Side-chain replacements in a nanobody against a DUF4332 protein

The target is a DUF4332 domain-containing protein from Cyanophyceae, possibly a single domain of it: MTNLQNIPKNSHPLSQLPGIPQEMADKFAASNLTHTHTLLQHCSTPQATETLAHQLQITPPQLKKWVVMANLAQLPSVGCEYCGLLLHAGIISPSQLAQTPFPRLHQQIIRLQVATTRRRDLAPSLQAVQKWVKEARSLVQQS

The starting nanobody, numbered sequentially like the target rather than by an antibody scheme, is: QVQLVESGGGLVQPGRSLRLSCAASGYTFSLAYLAWYRQAPGKQRELVASINLDDDTIYADSVKGRFTISRDNGKNTVYLQMNSLKPEDTAVYYCNVNLFDYWGQGTQVTVSS

The predicted pose of the binder on its target:
Amino acid sequence: MTNLQNIPKNSHPLSQLPGIPQEMADKFAASNLTHTHTLLQHCSTPQATETLAHQLQITPPQLKKWVVMANLAQLPSVGCEYCGLLLHAGIISPSQLAQTPFPRLHQQIIRLQVATTRRRDLAPSLQAVQKWVKEARSLVQQS
Amino acid sequence: QVQLVESGGGLVQPGRSLRLSCAASGYTFSLAYLAWYRQAPGKQRELVASINLDDDTIYADSVKGRFTISRDNGKNTVYLQMNSLKPEDTAVYYCNVNLFDYWGQGTQVTVSS
């Protein structure tokens, strides 16, 4: 049972992360890993990530992919909606995002969306990307 | 510290092929976004090709069908196979890792008769 007083406001159910199969969400839940913040706590080092991957019978790179998404999803404007897009566009951490020029990131996201979906009109706006970068800077400064 | 070393450039005649390599140390490619850029004299640096963690590729229109980006995560190496080279491909080619984070020093490709 999650302590209701201690759920961070930017934590999400792991089942909402892009690409998590239901079988995998069930495995996480059986290990009391139901939310992004608890996954991040359990995977604070590479060794901890490798240990958990072995327990879940998945490869460490596969688990690391979801850990990266969980880390990005803690940004309020990114959430579970954009954490996968950021990863596929080349962003693997809030620290990297905080230092990325937002117009160049937006251009890269447009290139990716055109190449994979042919739907430029579905891409996030320049202003949305700017907000992601600002939130990443704030998060990095709190550390 | 991350170091990127490009190799495989040189002087070749039009119509020939070259294969560029970029080997990384201090970084593991498994989730990386990998790209090749080029810069000709007097021009801005432009994207040539990129590949993401799921092997989605992007190519500049000027090289599509002639160039192929690939990677070997076990060797921490990204490749650019350049076929049917043209004088317009003459440039310094740069390896880029993690979307503008890390750049190599560049390797010169000169296509000249």

All structures and binding outcomes here are computed predictions, not measurements.

What happens when the binder's CDR2 takes the replacement L53P? It is predicted to weaken binding greatly. L53 rests against the target's K65, L87 and H88, whereas the proline variant cannot be placed reliably on the target. Proline is short and restricts the backbone, so it may both vacate this patch and distort the loop. The starting design remains the running best.

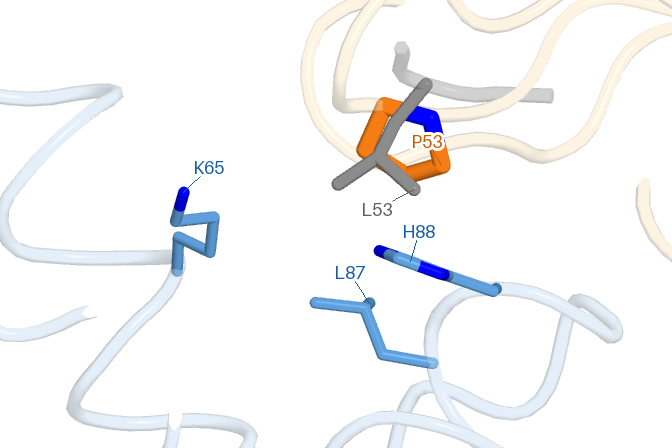
L53P beside target K65, L87 and H88, with the old side chain gray, the new one orange and target residues blue. In every panel, a dashed line is a polar contact in that particular model; only those that persist from model to model count as bonds in the text.

How does L53F fare at the same position? This variant is predicted to bind better. Phenylalanine meets the same target residues, K65, L87 and H88, and its broad ring probably covers them more fully. The gain comes even though the binder's D54 loses its salt bridge to K65 and its N52 stops packing against H88. L53F joins the running best.

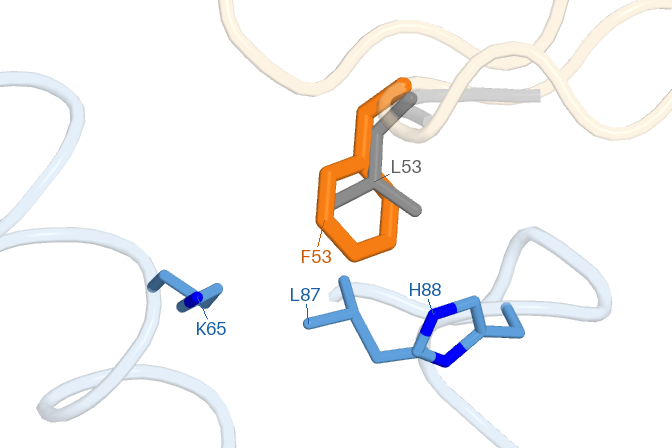
L53F with target K65, L87 and H88.

What follows from combining S30L, D56S and F100Y, which span the binder's CDRs? Together they are predicted to be strongly deleterious. In the running best, S30 lies against target P61, D56 against target T116, and F100 against target T100 and R104. The variant has no dependable binding pose, and no single replacement can be blamed. None is kept.

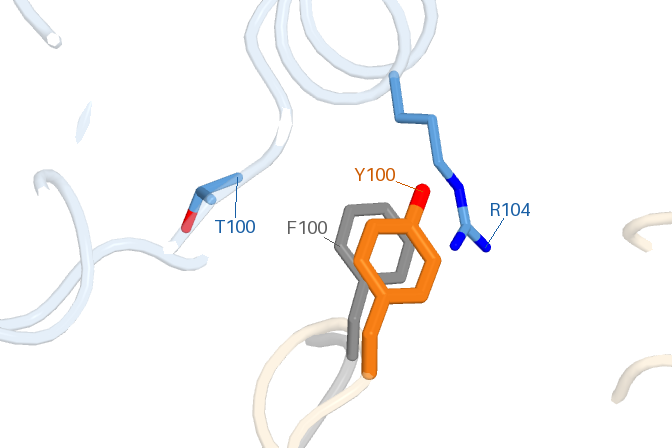
F100Y near target T100 and R104, with the variant laid onto the earlier design's pose.

What does S30G do alone in CDR1? It is predicted to be neutral. Serine touches the target's P61, while glycine makes no lasting contact, which suggests that this small patch contributes little. The running best keeps S30.

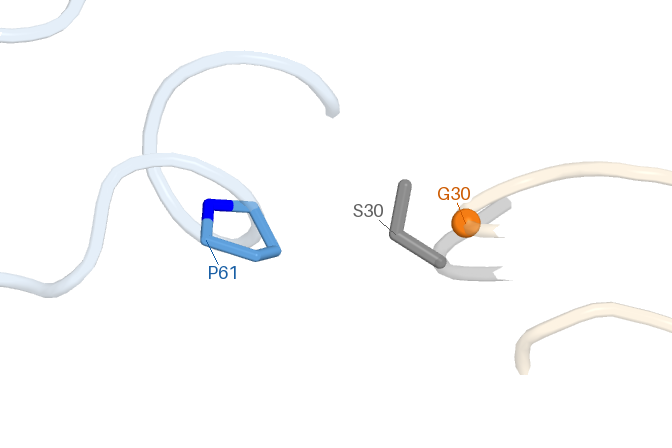
S30G near target P61.

What is the effect of Y33N, further along CDR1? Predicted binding is far worse. Y33 lies over the target's A89, G90 and Q108 and hydrogen-bonds to Q108; with asparagine, no convincing complex emerges. Asparagine can form hydrogen bonds too, but it probably lacks the reach and nonpolar surface to cover this site. Y33 stays.

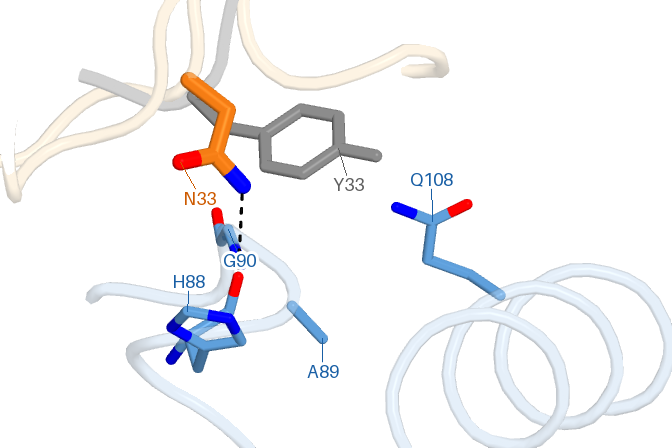
Y33N with target H88, A89, G90 and Q108.

How does the binder respond to S50R in CDR2 with L99D and F100G in CDR3? The set is predicted to weaken binding severely. Beforehand, S50 only grazes target Q108, L99 sits against target G90, I91 and Q108, and F100 meets target T100 and R104. Afterward the binder's placement is uncertain. Stripping nonpolar side chains from CDR3 could be costly, as could crowding in an arginine, but these effects cannot be separated. The variant is dropped.

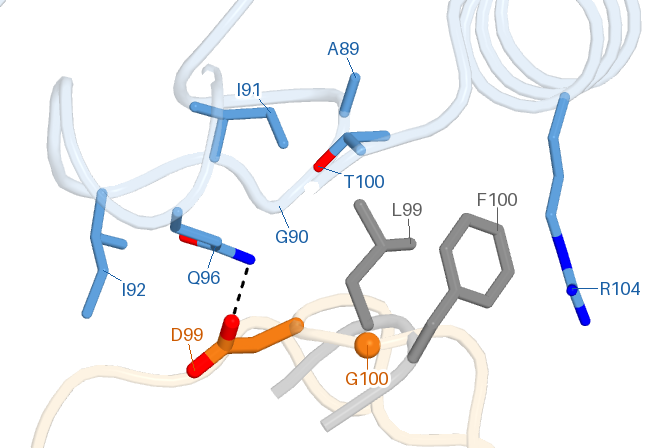
L99D and F100G near target G90, I91, T100 and R104.

And what of S50F, I58L and F100E together? This variant is predicted to bind much worse, and it yields no trustworthy pose. It puts a large ring where S50 skims target Q108, reshapes the CDR2 side chain lying on target R111 and L112, and exchanges the ring beside target R104 for an acid. Glutamate might seem a natural partner for arginine, but any such benefit fails to rescue this combination. The running best is unchanged.

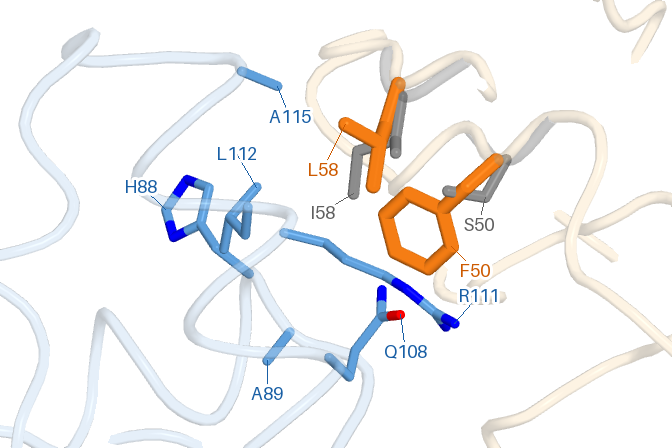
I58L and S50F near target Q108, R111 and L112, with the variant laid onto the earlier design's pose.

What comes of F53I and D54Q in CDR2, joined by N98W in CDR3? The predicted effect is highly deleterious. In the running best, F53 covers the target's K65, L87 and H88, D54 packs against and hydrogen-bonds to H88, and N98 brushes target I92 and Q96. No reliable arrangement is found for the variant. Either disturbing the H88 patch or introducing a bulky tryptophan could be responsible, and all three replacements are discarded.

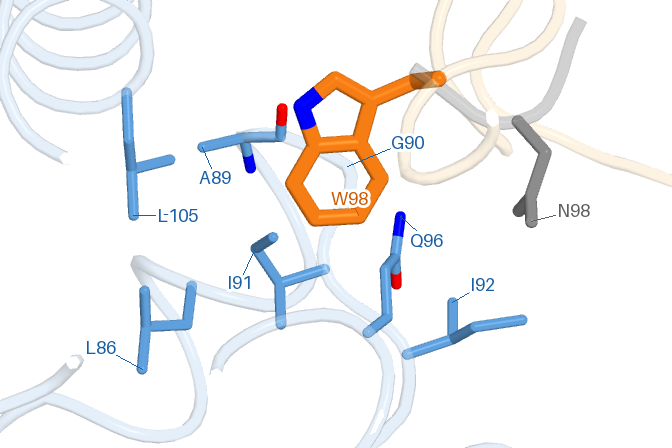
N98W near target G90, I92 and Q96, with the variant laid onto the earlier design's pose.

How do S30N, I58W and F100L perform as a group? They are predicted to weaken binding substantially. N30 scarcely reaches target P61, W58 holds target R111 but loses L112, and L100 leaves target T100 and R104 for a glancing contact with Q96. Elsewhere, the binder's D56 picks up L112, while its L99 exchanges packing on target G90 and I91 for a backbone hydrogen bond to R104. Poorer packing may outweigh these gains, though no replacement is isolated. None carries forward.

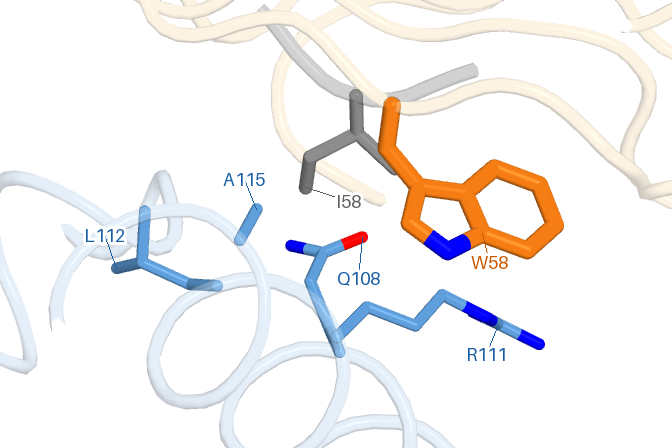
I58W with target Q108, R111, L112 and A115.

What does exchanging one isomer for another, L99I, do in CDR3? The variant is predicted to bind far worse. Leucine touches the target's G90, I91 and Q108, but isoleucine retains only Q108, and a new contact between binder I58 and target A115 does not compensate. Isoleucine branches closer to the backbone, so the site seems sensitive to shape as well as hydrophobicity. L99 is retained.

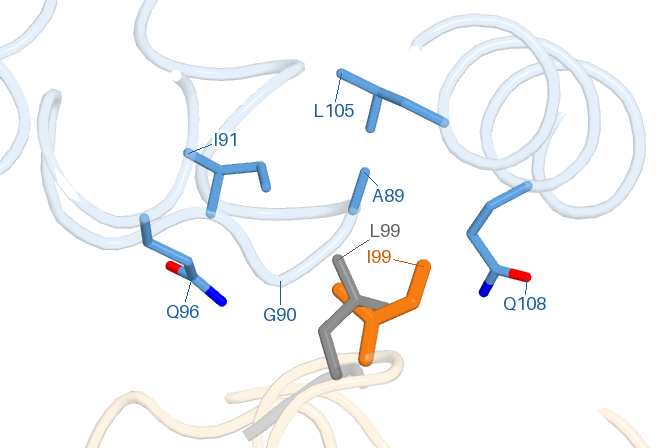
L99I with target G90, I91 and Q108.

What about D56I in CDR2? This replacement is predicted to be beneficial. Aspartate lies against the target's T116; isoleucine keeps that contact and adds L112, although binder D54 no longer packs against target H88. A hydrocarbon side chain plausibly suits this leucine and threonine surface better than a charge that prefers water. The running best now carries L53F and D56I.

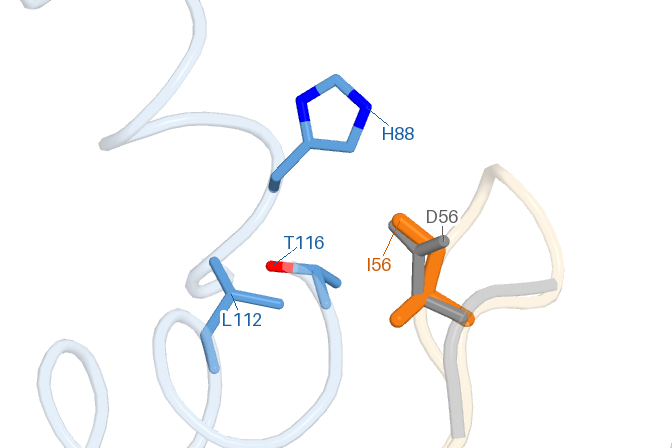
D56I with target H88, L112 and T116.

What is the result of F100W in CDR3? Predicted binding is essentially unchanged. Tryptophan preserves phenylalanine's contacts with the target's T100 and R104 and extends to Q108, and binder Y33 regains a hydrogen bond to Q108 that had lapsed. The larger ring evidently fits, but the added contacts bring no clear advantage. The running best keeps F100.

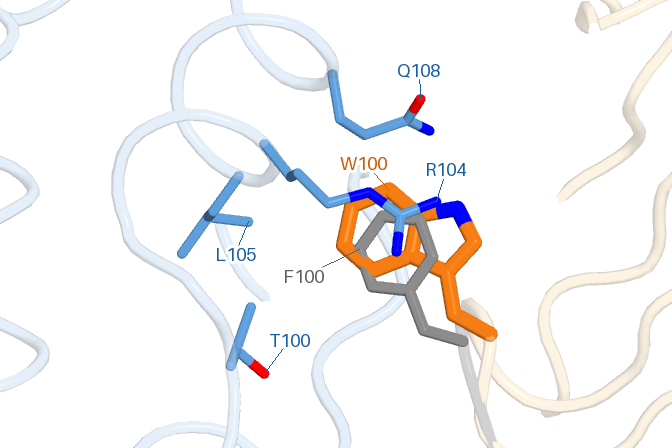
F100W with target T100, R104, L105 and Q108.

How does N98G play out in the same loop? It is predicted to weaken binding. The backbone hydrogen bond to target Q96 survives, and the binder gains hydrogen bonds to target R104 from its N96 and the backbones of L99 and F100. However, binder L31 loses target V68, D54 loses its hydrogen bond to target H88, and L99 loses target G90. Glycine's flexibility may let CDR3 settle differently at the expense of the other loops. N98 stays.

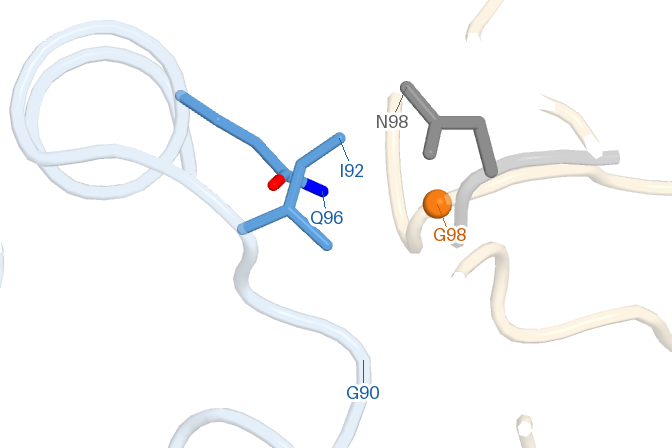
N98G with target G90, I92 and Q96.

Back in CDR1, what does Y33L do? The replacement is predicted to be neutral. Leucine lies against the target's G90 and Q108, just as tyrosine does in the running best, suggesting that neither the ring nor the hydroxyl is essential. Binder L99 shifts from target G90 and I91 toward L105, and binder F100 picks up target P101. The running best holds on to Y33.

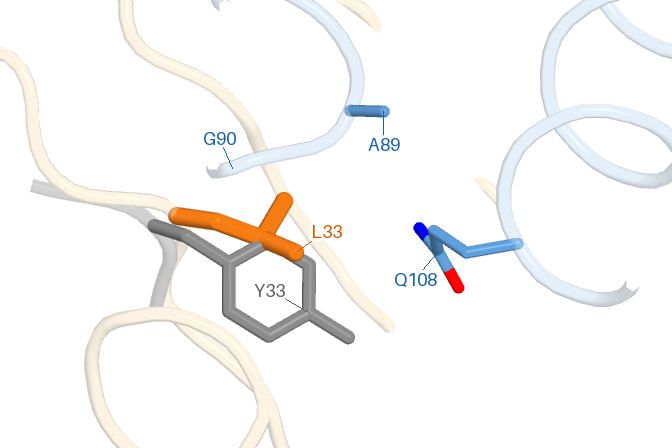
Y33L with target A89, G90 and Q108.

And Y33W? This variant is predicted to bind much worse. Tryptophan keeps the target's G90 and Q108 and adds A89, while binder L99 loses G90. That loss also accompanies the neutral Y33L, so the contacts alone do not explain the drop. The double ring may simply be too bulky here, and it is not adopted.

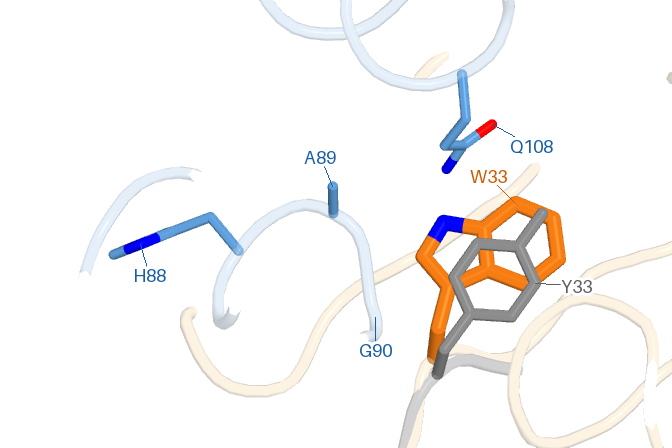
Y33W with target H88, A89, G90 and Q108.

What happens when Y27F in CDR1 is combined with Y33L and F100W? The combination is predicted to strengthen binding. Y27 just brushes target I92, and F27 has no persistent contact. L33 keeps target G90 and Q108, while W100 moves from target T100 and R104 to Q96. Binder L99 gives up target G90 and I91 for packing against L105 and a backbone hydrogen bond to R104. Binder N52 again packs against target H88, and L31 loses target V68. Y33L and F100W are each neutral alone and Y27F is untested alone, so the gain could reflect Y27F or cooperation among them. All three enter the running best.

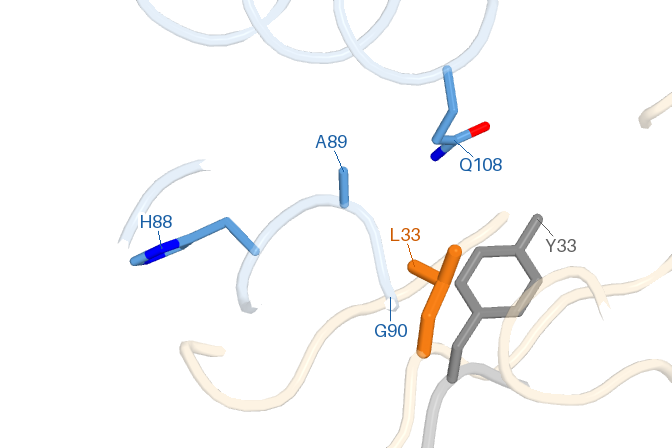
Y33L with target H88, A89, G90 and Q108.

How does L99F fare in this setting? It is predicted to be deleterious. Leucine packs against the target's R104, L105 and Q108, and its backbone hydrogen-bonds to R104. Phenylalanine keeps that packing and spreads onto target G90, I91 and T100, but the hydrogen bond disappears. The ring may push the backbone out of position, again suggesting that this site selects for shape. L99 remains.

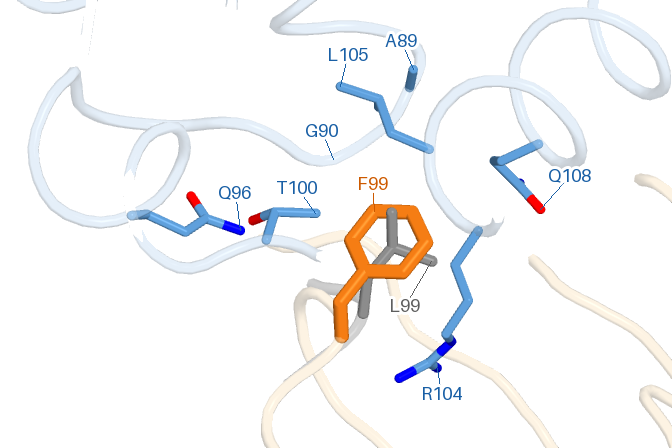
L99F with target G90, T100, R104, L105 and Q108.

The best design overall carries Y27F, Y33L, L53F, D56I and F100W. It has a confidently modelled interface and is predicted to bind far better than the starting nanobody.

Its sequence is: QVQLVESGGGLVQPGRSLRLSCAASGFTFSLALLAWYRQAPGKQRELVASINFDDITIYADSVKGRFTISRDNGKNTVYLQMNSLKPEDTAVYYCNVNLWDYWGQGTQVTVSS

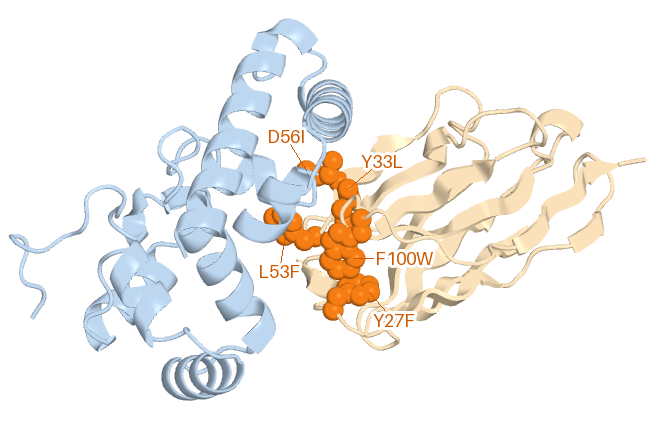
The whole final complex, with the target pale blue, the binder pale orange and side chains that differ from the start shown as orange spheres.

Against this target, the predictions favor well-fitted nonpolar side chains supported by hydrogen bonds. In CDR2, the clearest individual gains come from phenylalanine at binder position 53, over target K65, L87 and H88, and isoleucine at 56, over target L112 and T116. The binder's N52 and D54 hydrogen-bond to target H88. Its I58 covers target R111 and L112, its framework L47 also meets R111, and its L31 rests on target K64 and K65, though these positions are not tested singly.

At binder position 33, facing target G90 and Q108, the predictions favor leucine or tyrosine. In CDR3 they prefer asparagine to glycine at 98, beside target G90 and Q96, and leucine at 99, against target R104, L105 and Q108. Position 100 accepts phenylalanine or tryptophan, and position 30 can do without its side chain. The best design pairs F27 with L33 and W100, a benefit seen only as a set.

The predictions argue against proline at 53, asparagine or tryptophan at 33, and isoleucine or phenylalanine at 99. They also caution against adding bulk just to touch more of the target, since the larger rings at 33 and 99 reach further yet are predicted to bind worse.